The starting design was a 94-residue minibinder that laid the edge of its β-sheet and parts of two helices against an exonuclease domain-containing protein from Pseudomonadota. Nothing here was measured at the bench: all structures and outcomes came from a structure prediction model.

Target sequence: MRLIILDTETTGLSPAEGRIVEIAAVEMLDGKLTGREFHHLLNPEHPISEEITEIIGINNAMVAGKPIFADIAQAFIDFVGNDKLVVHNAEFDREFLDFEFFNIDLDWPHLSKPELWIDTLAYFKEKHPGERCSLDALCERYGIQEAEGTDLETVRSAKMLGMLYFAALQCGSFESELF

Starting binder: MILKIKVIAKTEEGTFVLEFYLDDNGFISFSGPDSYEIAKYLKEIVKEYGKTLTLREIGEKFIKKIIEYLLKKNPNAELEIEMSILTYEELANQ

Predicted starting complex, target first:
């Protein structure tokens, strides 16, 4: 089973004031990272405030020469294919993507198919009620080793999320059916 | 600059809030019930007039479509509509 682990960085907490500025997707096949990746730093077509730069580590100079979402949207669709997305707090990322696709008149059926989205935040909150369910806290709990190398933060986070989710499925025993 | 349109619709079923945003590059975002369908009118207006009209003029055309849509669906609705043109800084401080 092919899964696509998705992480984005945005210039705001809602699409009313922010846009996607970084997108990373990594391929997992039968519980293993394949090494295939989709990654872009994007020009969000509006200024990034100093406050937001301090939070996300991305400033206006870094994005000035980068593609806009429209330039990479079809390649992103092609990379995802018809497979499920694994996302930590999936509705956040889905909402930003929904507006990006709305504004470029490109149809992406995933946006209206809840069954294609695996929300790992919701998944782990159900398994660990009352506990911290940040990526870092969960990786510590499940013994997930930090991805080595020079990966960008967003790519590294996507890889760790994929490893975490697969590890949790194996711990789920009789409740887990392999994809 | 950002065009912001806020709609408060008071109906027999309750009070609903819709919000619509349009920036200088034509990017549209929105929230509230039926806002996706209503925002398609804004996209059409921007495609037709985006190079010739100001954000305020686009907003005025869009408000007419909002009213038409909402009253067709709920003829007895009472509508309060506010239009603002804001910088990104002003929007972030709301």

The site combined a target helix, carrying Asp98, Phe99, Glu100, Phe102 and Asn103, with loops around Pro15 and His46. The binder's third strand ran through the middle, where its Phe27, Ile28, Ser29 and Phe30 shared the exposed rings of the target's Phe99 and Phe102. From the binder's first helix, Tyr36 and Lys43 also met Phe102, while Lys43 and Lys47 formed salt bridges with the target's Asp105. The binder's third helix reached over to the loops. Every substitution below was made in the binder, on the best design so far, the incumbent.

The first variant combined F27R, S29V and Y88M. On the third strand, Phe27 had lain against the target's Arg19, Phe99, Glu100 and Asn103, and Ser29 had touched Pro15 and Phe99 while hydrogen bonding to the Pro15 backbone. Tyr88, in the third helix, had rested on the target's His46 and Pro47. Predicted affinity decreased sharply, and the model could not place the binder reliably. Removing two rings and a hydrogen-bonding serine together may have left too little to hold it.

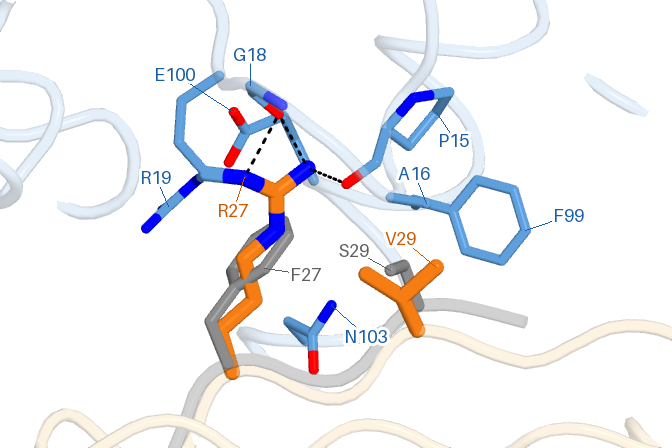
F27R and S29V near the target's Pro15, Arg19, Phe99 and Glu100, with old side chains in gray, new ones in orange and target residues in blue. Dashes in these pictures mark polar contacts in a single prediction; some don't hold up in repeat predictions, and the text doesn't count them.

Next came S29P, K72E and Y88S. Ser29 and Tyr88 held the contacts just described, while Lys72, in the second helix, had no lasting contact with the target. This variant underperformed badly in silico, again without a trustworthy binding mode. Proline lacks a backbone NH and tends to distort a strand, so it was a plausible culprit, though the lost ring at position 88 could also have contributed.

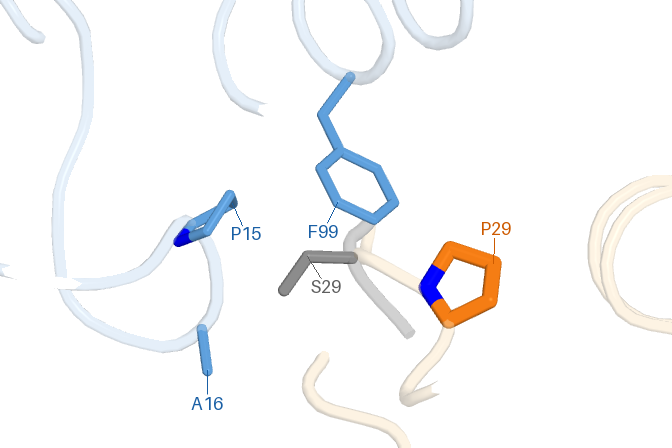
S29P, with the variant laid onto the earlier design's pose, beside the target's Pro15, Ala16 and Phe99.

The third variant carried F27Y, K40L and A92G. Phe27 sat between the target's Arg19 and its helix, Lys40 in the first helix only grazed the target's Phe102, and Ala92 in the third just brushed its Glu17. Predicted affinity was essentially unchanged, so the starting design stayed. Tyr27 kept the old ring's contacts and added a hydrogen bond to the backbone of the target's Glu100. Leu40 settled against Phe102, and Gly92 lost touch with the target. Any gains were either small or cancelled out.

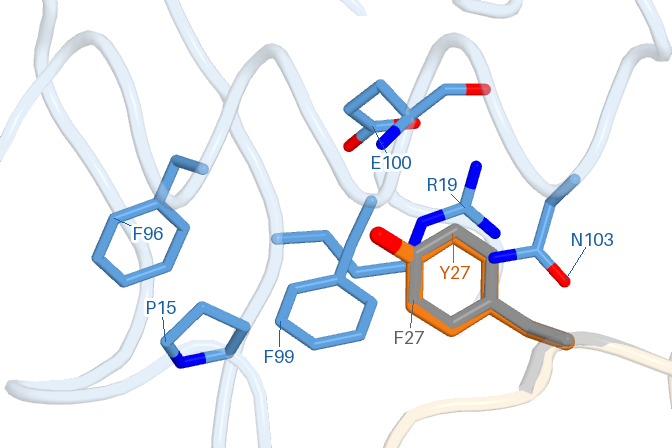
F27Y among the target's Arg19, Phe99, Glu100 and Asn103.

F27R was then combined with F30V and Y36F, changing three aromatics at the core. Phe27 and Phe30 had both touched the target's Phe99, and Phe30 and Tyr36 its Phe102. The result was a large decrease in predicted affinity. Arg27 formed a salt bridge with the target's Glu100, but it left Phe99 and brought its positive charge close to Arg19. Val30 reached only Phe99, while Phe36 spread over Asp98, Phe99 and Phe102. The binder also lost nonpolar contacts with the target's Pro15 and Glu17. Since both Arg27 variants fared poorly, I suspect this spot suited a neutral ring better than a cation.

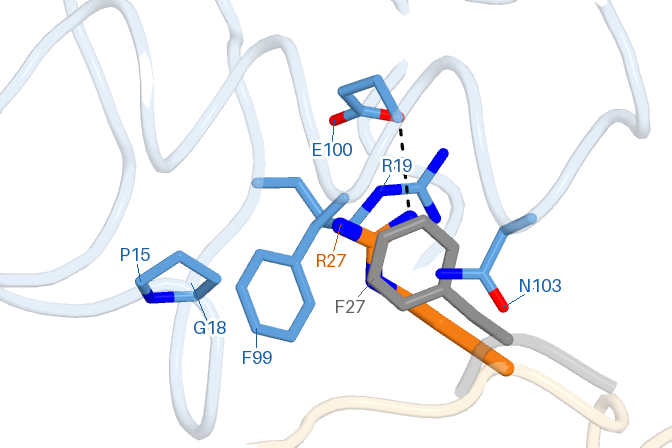
F27R near the target's Arg19, Phe99, Glu100 and Asn103.

The fifth variant paired F27Y with F30A, the latter trimming the strand's ring that had spanned the target's Phe99 and Phe102. It outperformed the starting design in silico and became the incumbent. Tyr27 again bonded to the backbone of the target's Glu100, and Ala30 kept contact with Phe99. In the binder's first helix, Tyr36 now reached the target's Asp98 and Lys40 lay against Phe102. The smaller residue at position 30 may have let that helix settle closer, although neither substitution was tested alone.

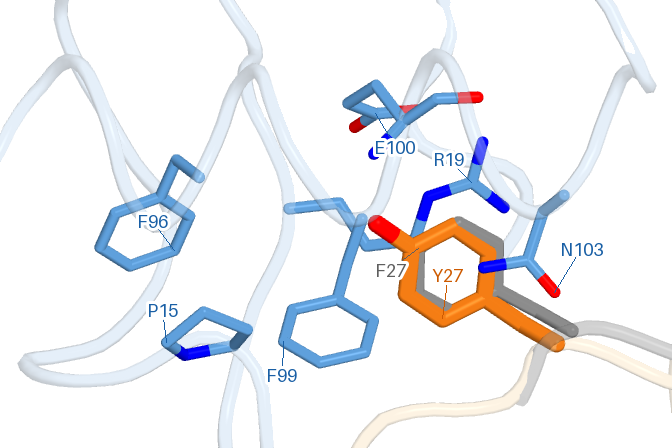
F27Y with the target's Pro15, Arg19, Phe99, Glu100 and Asn103.

On this new background came Y36V, Y88Q and A92R. Tyr36 had covered the target's Asp98, Phe99 and Phe102, Tyr88 now lay against its Glu17 and His46, and Ala92 skimmed Glu17. The variant performed on a par with the incumbent in silico and was not kept. Val36 still met both target phenylalanines, Gln88 made only glancing contact, and Arg92 lightly touched the target's His46, Ser49 and Ile52. Apparently neither tyrosine was indispensable in this combination.

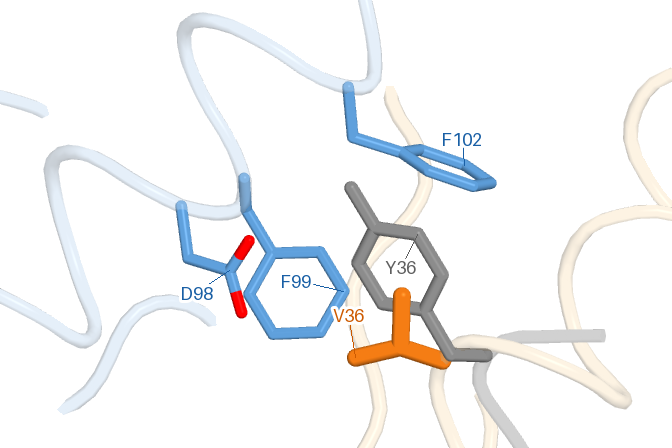
Y36V facing the target's Asp98, Phe99 and Phe102.

The seventh variant restored the original strand with Y27F and A30F and added L91A. Tyr27 had supplied the hydrogen bond to the target's Glu100, Ala30 had touched its Phe99, and Leu91 in the third helix had leaned on its Ala16 and Glu17. Predicted affinity decreased. The hydrogen bond disappeared, and Ala91 scarcely reached Glu17. Phe30 regained the target's Phe102, but the binder's Tyr36 lost Asp98. This fitted the idea that bulk at position 30 held the helix off, though the shortened leucine clouded the comparison.

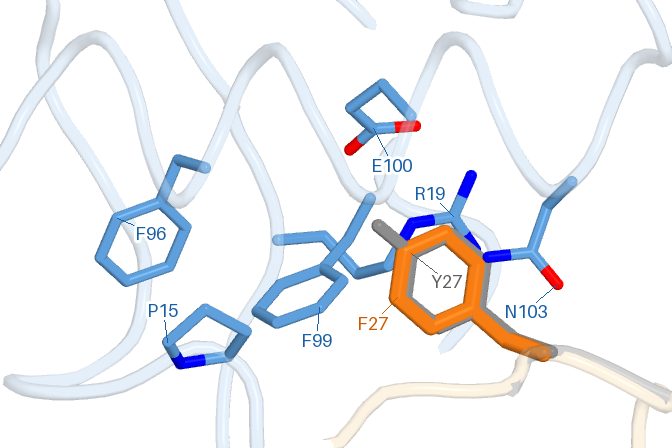
Y27F beside the target's Arg19, Phe99, Glu100 and Asn103.

K43E and L91M followed. Lys43 had lain along the target's Phe102, hydrogen bonded to its backbone and paired with Asp105, while Leu91 touched the target's Ala16 and Glu17. The variant fell far below the incumbent in silico, with no dependable placement on the target. Charge reversal seemed the likelier cause, because glutamate cannot donate that hydrogen bond and would repel Asp105, whereas leucine to methionine is a mild change.

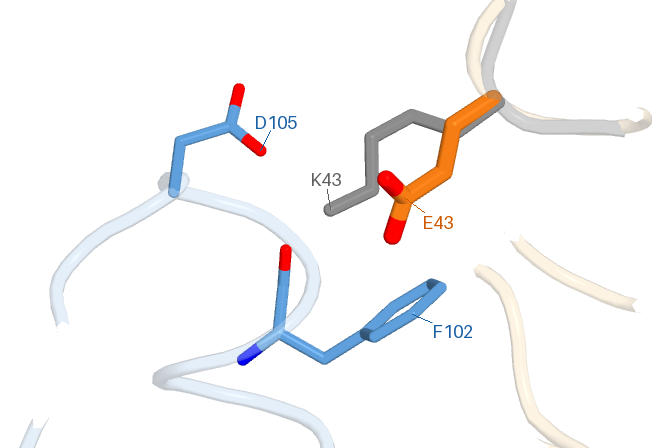
K43E, with the variant laid onto the earlier design's pose, next to the target's Phe102 and Asp105.

The ninth variant brought together Y21M, S29F and Y88A. Tyr21, on the second strand, had touched the target's Ala16, Ser29 had bonded to its Pro15, and Tyr88 had met its Glu17 and His46. This combination underperformed in silico. Met21 and Ala88 made no persistent contacts, and Phe29 lay along the target's loop from Ala16 to Arg19 instead of against Pro15 and Phe99. The binder's Tyr27 lost Phe99 and its hydrogen bond, and Lys40 came off Phe102. A large ring at position 29 may have levered the binder away from the target helix.

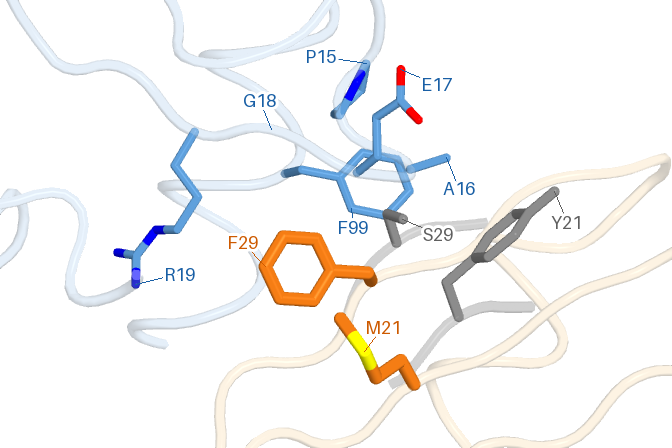
S29F and Y21M by the target's loop from Pro15 to Arg19 and its Phe99.

K47P and L91F altered opposite flanks of the interface, where Lys47 had paired with the target's Asp105 and Leu91 had touched its Ala16 and Glu17. A decrease in predicted affinity followed. Pro47 offered the target no contact, and Phe91 kept only Glu17. The binder's Ser29 slid from the target's Pro15 to Ala16, its Tyr88 picked up the target's Pro47, and its Tyr27 lost both Phe99 and the Glu100 bond. The missing salt bridge, a proline in a helix or the bulkier ring could each have caused that shift.

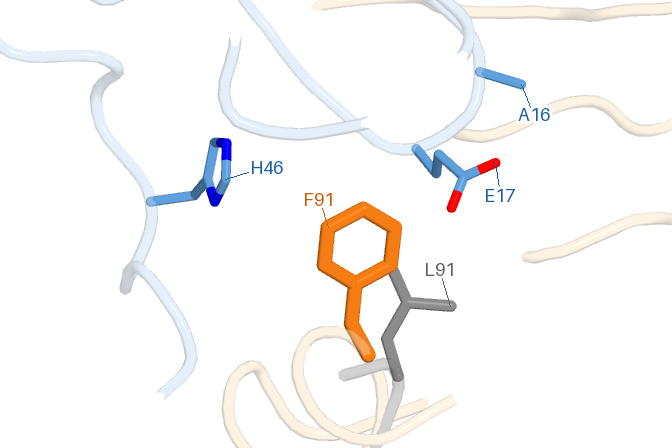
L91F, with the old binder laid onto the new pose, near the target's Ala16, Glu17 and His46.

The eleventh variant comprised Y21V, Y36F and K47R. Tyr21 had contacted the target's Ala16, Tyr36 its Asp98, Phe99 and Phe102, and Lys47 its Asp105. Predicted affinity increased, and all three substitutions were carried forward. Val21 and Phe36 kept the same partners, while Arg47 made only light contact with Asp105. The binder's Tyr27 gained a further hydrogen bond to the target's Glu100, its Ala39 moved from Phe102 to Phe99, and its Tyr88 reached the target's Pro47. A subtle reseating may have helped, but the contacts did not single out a cause.

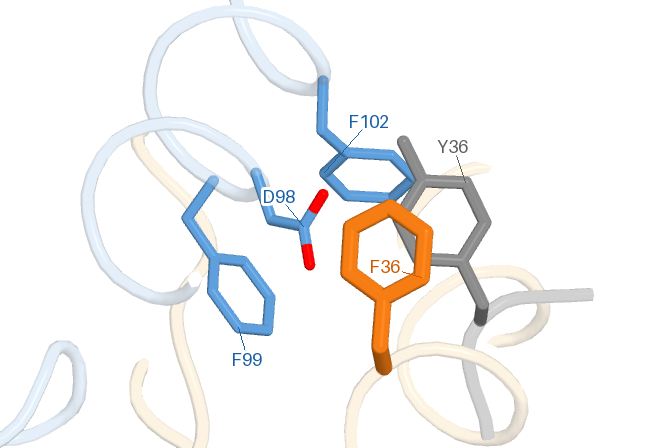
Y36F over the target's Asp98, Phe99 and Phe102.

F36K, K40A and K43E all fell in the first helix. Each of the old residues had touched the target's Phe102, with Phe36 also covering Asp98 and Phe99 and Lys43 pairing with Asp105. Predicted affinity dropped steeply, and the model found no convincing complex. The substitutions probably stripped nonpolar cover from the target's rings, and as in the earlier Glu43 variant, an acid replaced the partner of Asp105.

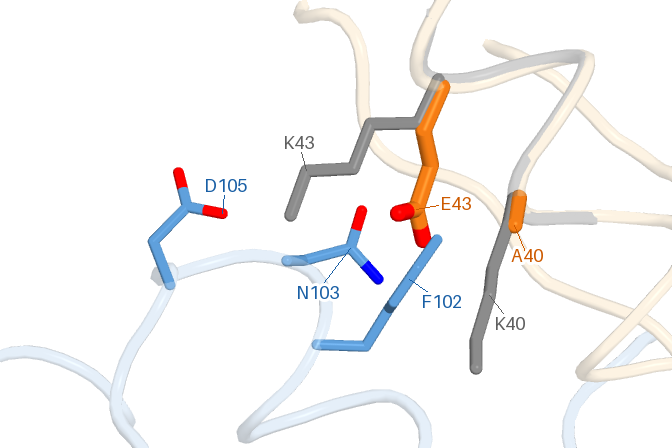
K43E and K40A, with the variant laid onto the earlier design's pose, near the target's Phe102, Asn103 and Asp105.

The next variant contained V21F, G26L and F36M. Val21 had sat against the target's Ala16, Gly26 on the third strand had just reached its Asn103, and Phe36 had covered its Asp98, Phe99 and Phe102. In silico, it underperformed the incumbent. Each new residue kept its predecessor's partners, but the binder's Tyr27 lost its newer bond to Glu100 and Ala39 returned from Phe99 to Phe102. The added bulk at positions 21 and 26, or the flexible methionine, may have partly undone the earlier reseating.

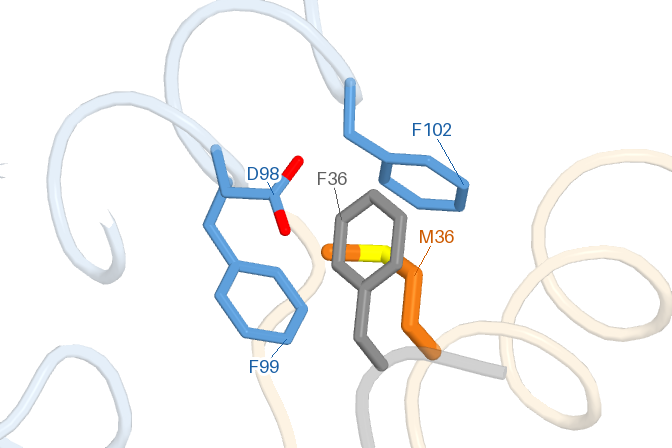
F36M against the target's Asp98, Phe99 and Phe102.

S29G, D34N and A92Y were tried next. Ser29 had bonded to the target's Pro15 and touched its Phe99, while neither Asp34, in a loop, nor Ala92 made steady contact. This variant outperformed the incumbent in silico and replaced it. Tyr92 lay against the target's Pro47 and Ser49 and hydrogen bonded to His46 and the Pro47 backbone. Gly29 only grazed Pro15, Ala16 and Phe99, Asn34 stayed clear of the target, and the binder's Tyr27 lost its hydrogen bonds to Glu100. The new hold on the His46 loop may have outweighed those losses, or glycine may have allowed the strand a closer approach.

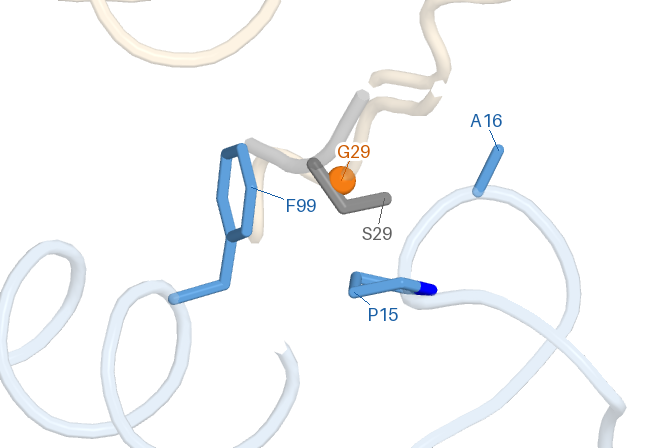
S29G beside the target's Pro15, Ala16 and Phe99.

A39Y and Y92G then changed a first-helix alanine that touched the target's Phe99 and the tyrosine that held its His46 loop. Predicted affinity decreased by a wide margin. Gly92 made no lasting contact. Tyr39 reached the target's Phe99 and Phe102, but the binder's Phe36 lost all contact with those rings and with Asp98. The new tyrosine probably crowded out Phe36 just as the hold on the loop was released.

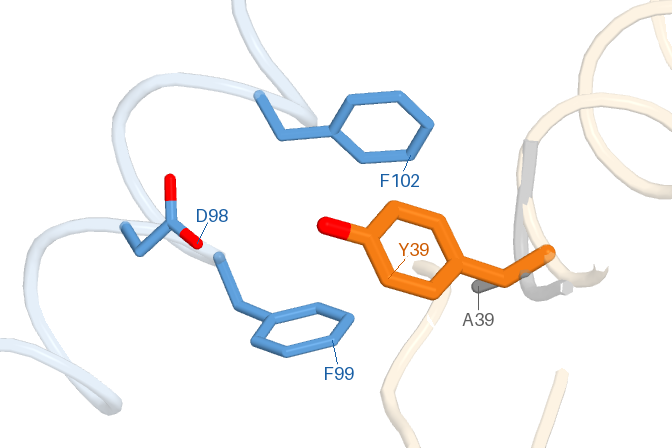
A39Y facing the target's Asp98, Phe99 and Phe102.

The best design overall was therefore the fourteenth variant, carrying Y21V, F27Y, S29G, F30A, D34N, Y36F, K47R and A92Y. It far outperformed the start in silico, with a confidently modelled interface.

Final binder: MILKIKVIAKTEEGTFVLEFVLDDNGYIGASGPNSFEIAKYLKEIVREYGKTLTLREIGEKFIKKIIEYLLKKNPNAELEIEMSILTYEELYNQ

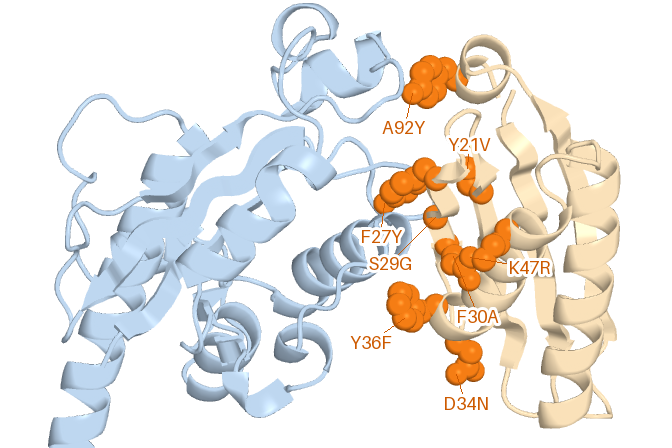
The final complex, with the target in pale blue, the binder in pale orange and side chains that differ from the start as orange spheres.

The predictions favored a binder that covered the target's Phe99 and Phe102 without crowding them, using Ile28, a nonpolar residue at position 36 (best as phenylalanine), a small Ala39 and the long chains of Lys40 and Lys43. Along the strand they favored a neutral aromatic at 27 beside the target's Arg19, and small residues at 29 and 30. In the final model, backbone hydrogen bonds joined the binder's Ile28 to the target's Asn103 and its Ala30 to the target's Ala16. At the edges, cations at 43 and 47 paired with the target's Asp105, while tyrosines at 88 and 92 covered its His46 and Pro47. The predictions disfavored an acid at 43, arginine at 27, lysine at 36, bulk at 29 or 39, and proline at 29 or 47, though each was seen only alongside other substitutions.